Student: The target is an anti-sigma factor from Actinokineospora: MTQGELVELRVDAALDSLPLVRTMAGAVAMRADYDIDAIADLKLVADEICTMLIRRAVPGGRLCGRFSLLPRSLTFGVSVAVTDTAPIRPDTLGWRLLTALVDSIATTVRTDSGQAQLVIEVLMARKSGVL

The starting nanobody is: EVQLVESGGGLVQPGGSLRLSCAASGRISPDMVIGWFRQAPGQEREFVALILESRGLIDYSDSAKGRFTISRDNAKNTVYLQMNSLKPEDTGVYFCAALTRSGTSNGYWGQGTQVTVSS

Tutor: Every verdict on binding here comes from evaluating a predicted interface, so structures and outcomes alike are computed, not measured.

Student: What happens with I34F in CDR1 and S102G in CDR3?

Tutor: Predicted affinity rises, and this mutant becomes the baseline. Phe34 only grazes target Leu93, as isoleucine does. Ser102 has no consistent partner, while Gly102 brushes target Leu18 and Thr51. Glycine may let the loop sit closer, but either change could be responsible.

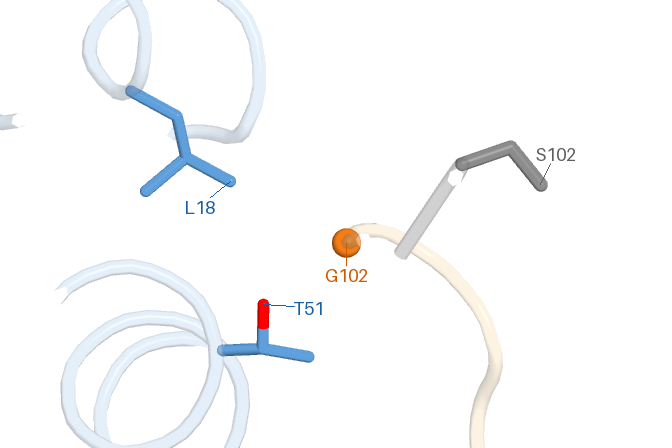
S102G near target Leu18 and Thr51, with the old binder laid onto the new pose (old side chain gray, new orange, target residues blue). The close-ups each come from a single predicted structure, whose polar contacts are dashed; some don't hold up in repeat predictions, and the text doesn't count them.

Student: And L57W, in CDR2?

Tutor: It is a far poorer predicted binder. Leu57 rests against target Ala100 and Leu101, whereas tryptophan keeps only Ala100, suggesting a bad fit for its large ring. Binder Asp59 trades target Ala100 for a salt bridge to Arg96, and binder Arg101 gains packing with target Asp47, but neither compensates.

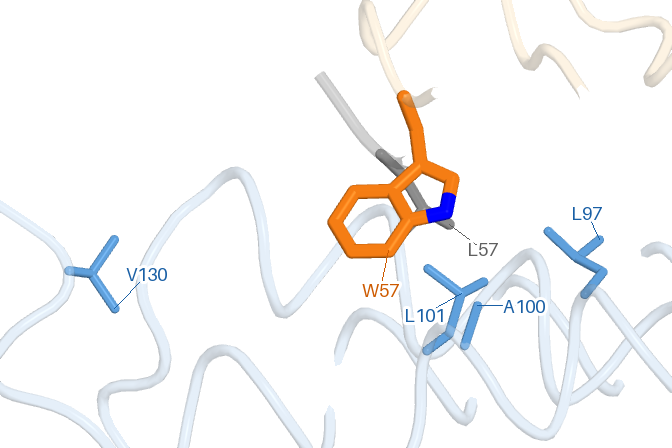
L57W with target Leu97, Ala100 and Leu101.

Student: What about R55K with D59M, also in CDR2?

Tutor: Predicted affinity holds steady, so the baseline stays. Binder Lys55 preserves the salt bridge to target Asp41, while its packing shifts from target Asp37 to Asp41 and Leu101. Met59 lies against target Ala100, just as aspartate does.

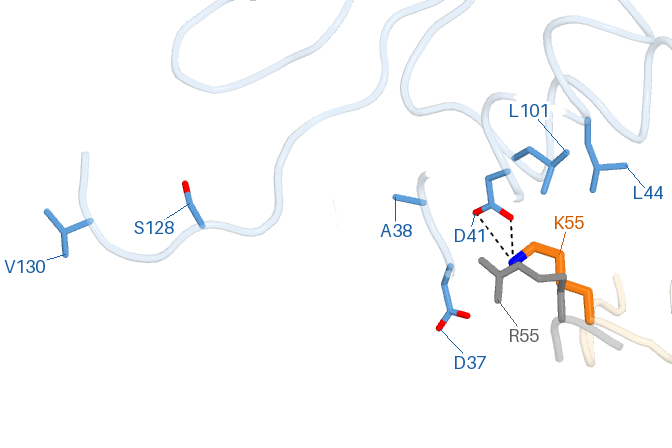
R55K with target Asp37, Asp41 and Leu101.

Student: How do G103S and G107V in CDR3 fare?

Tutor: Predicted affinity falls. Gly103 skims target Leu15 and Thr51, serine skims Leu15 and Leu18, and binder position 107 has no stable contact either way. Binder Asp59 even gains a salt bridge to target Arg96, so the contacts don't explain the loss.

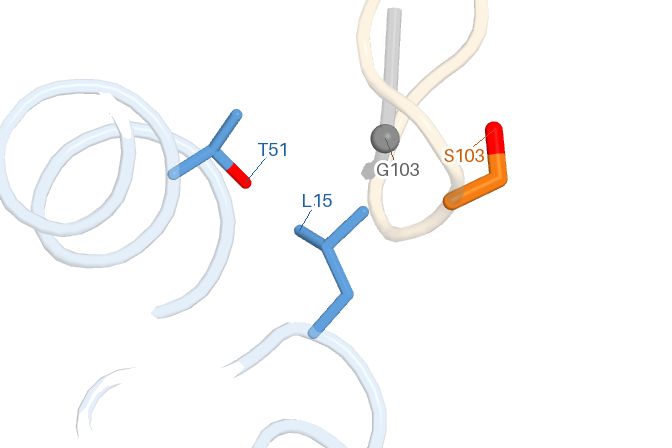
G103S beside target Leu15 and Thr51.

Student: What does G56N do in CDR2?

Tutor: It leaves predicted affinity about level and isn't kept. Neither glycine nor asparagine consistently touches the target.

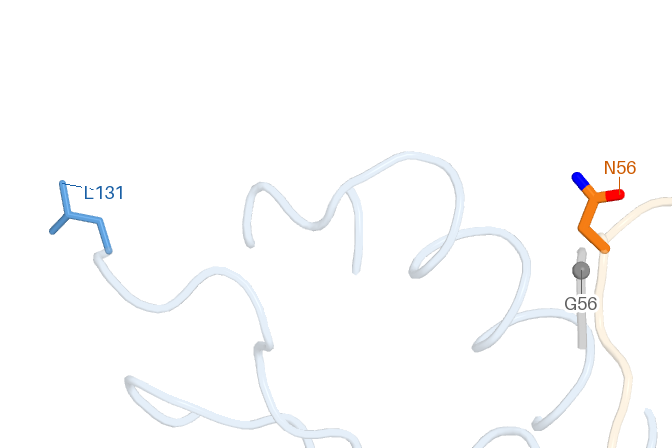
G56N with target Leu131.

Student: And R101I, in CDR3?

Tutor: This is a better predicted binder and the new baseline. Arg101 forms a salt bridge with target Asp47; isoleucine instead nestles against Leu44 and Leu97 on the target's helices. Binder Asn106 also gains packing and a hydrogen bond with target Arg55. Covering those nonpolar leucines is plausibly worth more than the charge pair.

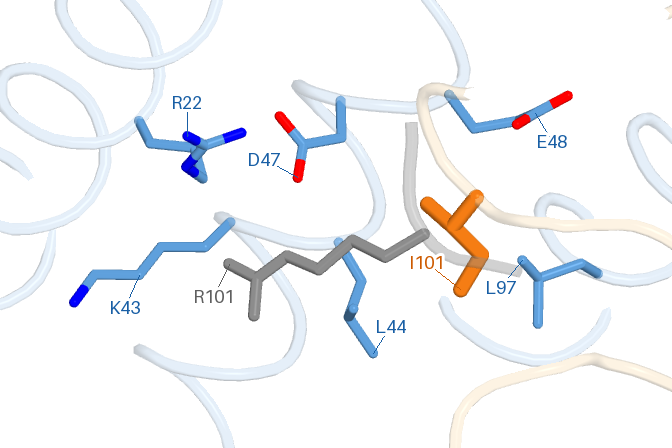
R101I with target Leu44, Asp47 and Leu97.

Student: What follows from F34N in CDR1 with S105E in CDR3?

Tutor: Predicted affinity is much the same, and neither change is kept. Asn34 grazes target Leu93 like phenylalanine. Glu105 retains serine's hydrogen bond to target Arg55, a backbone interaction that evidently tolerates this side chain.

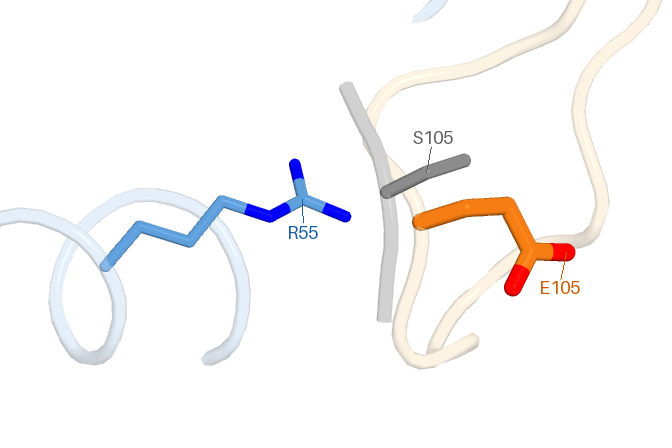
S105E beside target Arg55.

Student: How about T104L, in CDR3?

Tutor: Predicted affinity rises, so Leu104 joins the baseline. Threonine leans on target Leu15, while leucine reaches both Leu15 and Ile54. The longer, nonpolar side chain probably covers this hydrophobic patch more fully.

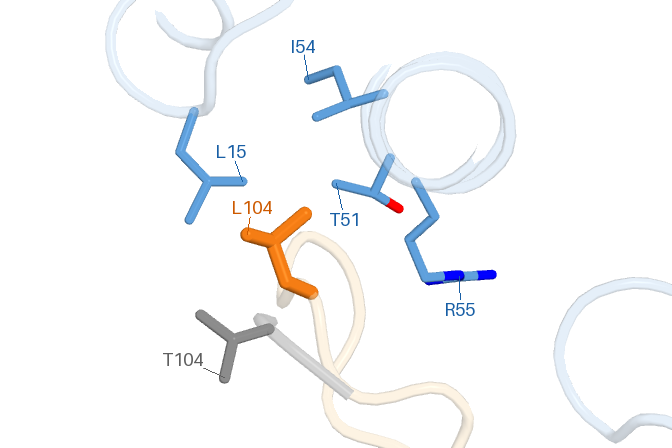
T104L with target Leu15 and Ile54.

Student: Suppose F34W in CDR1 comes with G102E in CDR3?

Tutor: That mutant is a poorer predicted binder. Trp34 still just brushes target Leu93. Gly102 lightly touches target Leu15, Leu18, Asp47, Glu48 and Thr51, but glutamate holds none of them, and binder Ile101 loses target Leu97. A larger, negative residue may be unwelcome beside those acids, though it isn't tested alone.

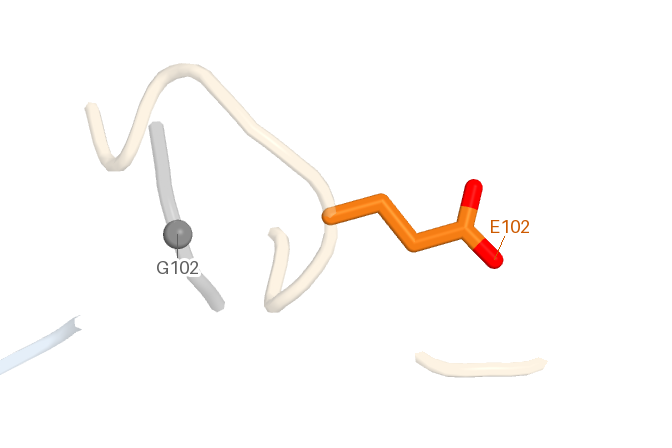
G102E, with the old binder laid onto the new pose.

Student: What does the binder's R55K do by itself?

Tutor: Predicted affinity hardly moves, so arginine stays. Lysine keeps the salt bridge to target Asp41 and adds contact with target Leu44. Either positive side chain seems to serve.

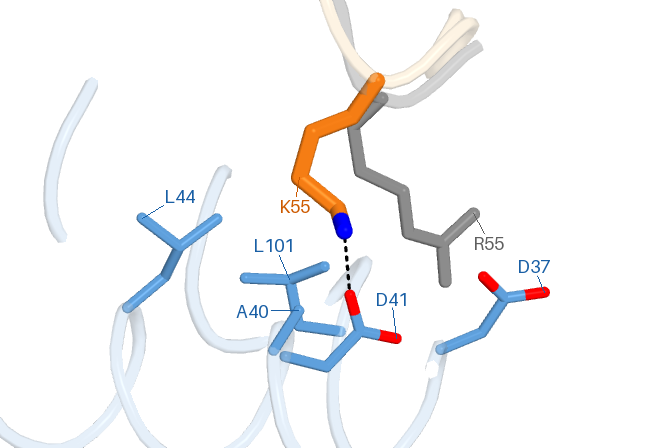
R55K with target Asp41 and Leu44.

Student: And D59M by itself?

Tutor: Predicted affinity falls. Both residues sit against target Ala100, so the contacts offer no explanation. The neutral result alongside R55K comes from an earlier baseline, so context may matter.

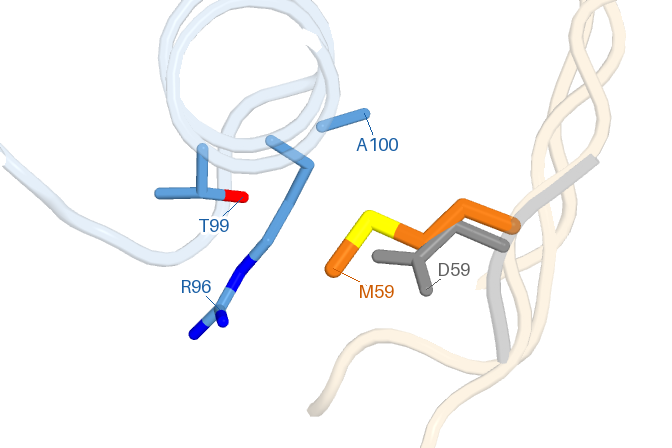
D59M with target Arg96 and Ala100.

Student: What comes of L99T and S105I in CDR3?

Tutor: Predicted affinity falls steeply. Thr99 still meets target Leu93, but Ile105 loses the backbone hydrogen bond to target Arg55 and merely grazes it. The binder's framework Arg45 also loses its hydrogen bond and salt bridge with target Asp91, along with its proximity to the like-charged Arg89. The disturbance spreads, and either change could cause it.

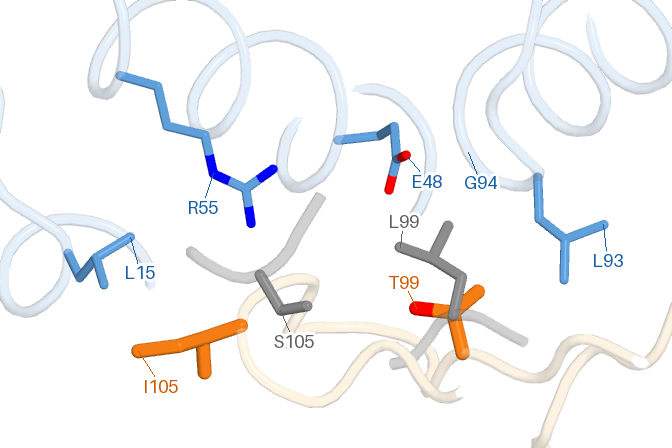
L99T and S105I with target Arg55 and Leu93.

Student: What about L99Y with N106E, in the same loop?

Tutor: The result is a poorer predicted binder. Tyr99 keeps target Leu93, adds packing with Glu48 and Gly94, and hydrogen bonds to target Glu48 and Arg55. That arginine gains a backbone hydrogen bond with binder Gly103, but loses its bond to position 106, where only packing remains. Binder Val33 and Leu50 lose target Leu97 and Leu93 respectively. The new polar contacts apparently don't repay these losses.

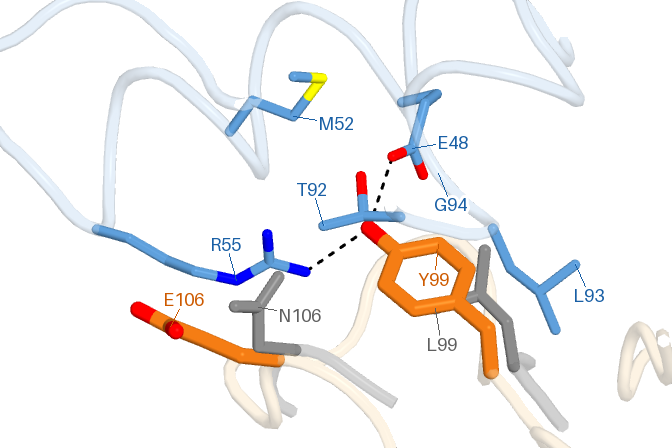
L99Y and N106E with target Glu48, Arg55 and Leu93.

Student: How does F34W fare alone?

Tutor: It is a comparable predicted binder, and Phe34 stays. Either ring only skims target Leu93. This points to G102E as the likely cause of the earlier pair's decline.

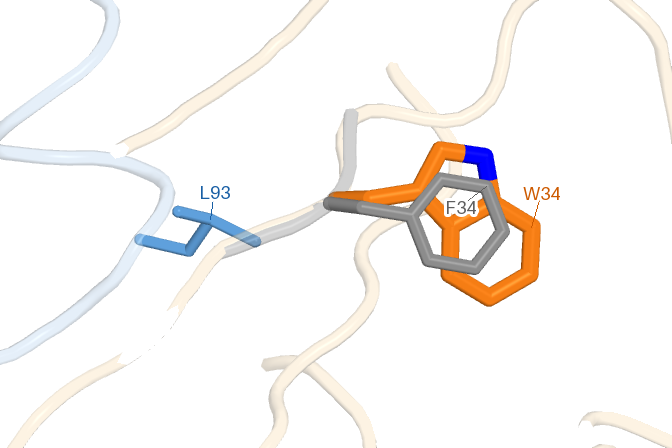
F34W beside target Leu93.

Student: And G103A with S105Y, in CDR3?

Tutor: Predicted affinity is essentially unchanged, as is the baseline. Tyr105 only brushes target Arg55, giving up serine's backbone hydrogen bond. Ala103 makes such a bond, where glycine just grazes target Thr51 and Arg55. One bond may substitute for the other.

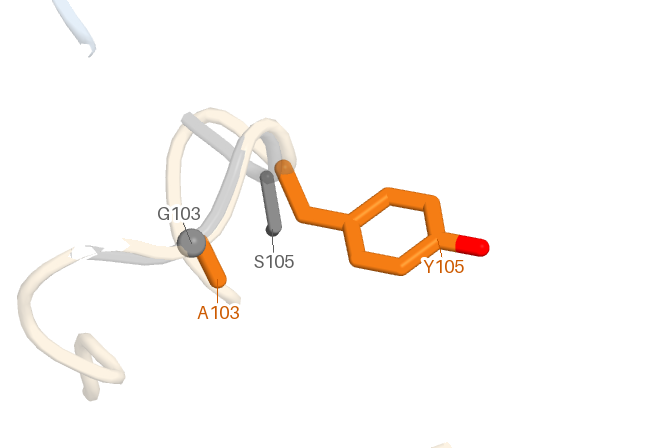
G103A and S105Y in the binder.

Student: What happens with L52Y and L57F in CDR2?

Tutor: They make a much poorer predicted binder. Leu52 lightly touches target Leu44 and Leu97, while tyrosine presses against Leu44. Phe57 keeps target Ala100 and Leu101 and adds Leu97, which binder Val33 loses. The rings may crowd a surface that suits leucines, though their effects can't be separated.

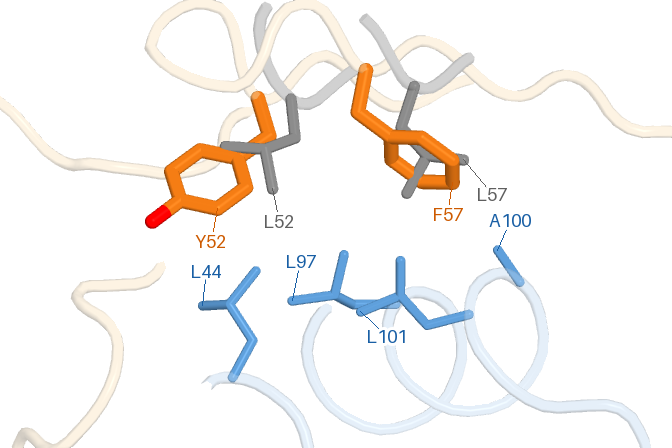
L52Y and L57F with target Leu44, Leu97, Ala100 and Leu101.

Student: What about G35R in CDR1 with G103K in CDR3?

Tutor: Predicted affinity falls sharply. In the baseline, Gly35 skims target Leu93, and Gly103 skims target Thr51 and Arg55. The mutant can't be placed reliably on the target, so its contacts are unknown. Long, charged side chains may simply not fit at one or both sites.

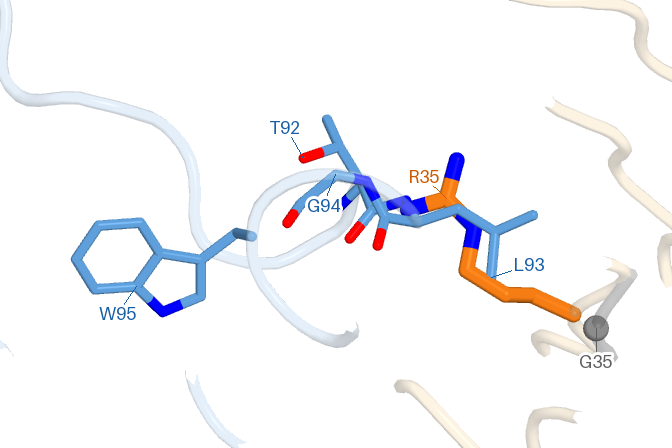
G35R near target Thr92, Leu93, Gly94 and Trp95, with the mutant laid onto the earlier design's pose.

Student: And L99N, in CDR3?

Tutor: It is a far poorer predicted binder. Asparagine still contacts target Leu93, but binder Val33 loses its packing with target Leu97, and binder Asn106 with target Arg55. New backbone hydrogen bonds from Gly102 and Gly103 to target Thr51 and Arg55 don't rescue it. Together with the threonine and tyrosine mutants, this suggests position 99 needs leucine's shape and nonpolar character.

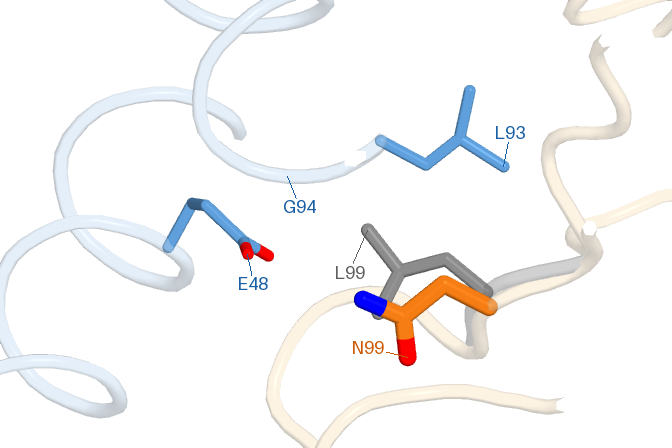
L99N with target Glu48, Leu93 and Gly94.

Student: Which design is best overall?

Tutor: The one carrying I34F, R101I, S102G and T104L, a far better predicted binder than the start, with a confidently modelled interface: EVQLVESGGGLVQPGGSLRLSCAASGRISPDMVFGWFRQAPGQEREFVALILESRGLIDYSDSAKGRFTISRDNAKNTVYLQMNSLKPEDTGVYFCAALTIGGLSNGYWGQGTQVTVSS

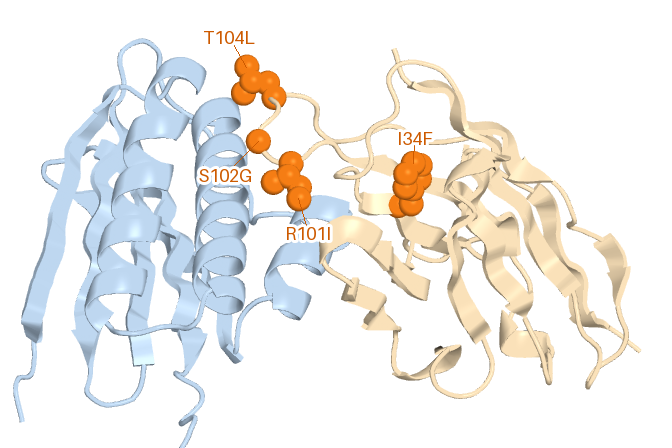
The final complex, with the target pale blue, the binder pale orange and side chains that differ from the start as orange spheres.

Student: So what does this target want from a binder?

Tutor: The predictions favor medium-sized aliphatic side chains against its helices. Binder Val33, Leu50 and Leu99 gather around target Leu93, with framework Phe37 and Phe47 against target Arg96. Binder Leu57 covers target Ala100 and Leu101, Ile101 covers target Leu44 and Leu97, and Leu104 covers target Leu15 and Ile54.

Polar contacts complete the modelled interface: a positive residue at binder position 55 pairs with target Asp41, binder Arg45 pairs with target Asp91, and binder Ser105 and Asn106 hydrogen bond to target Arg55.

Within the binder, the predictions also favor keeping Asp59, Gly102 and small residues at 35 and 103, while position 34 is tolerant. They disfavor polar replacements at 99, aromatic bulk around 57 and, probably, glutamate at 102. Extra hydrogen bonds bring no predicted benefit when the nonpolar packing suffers.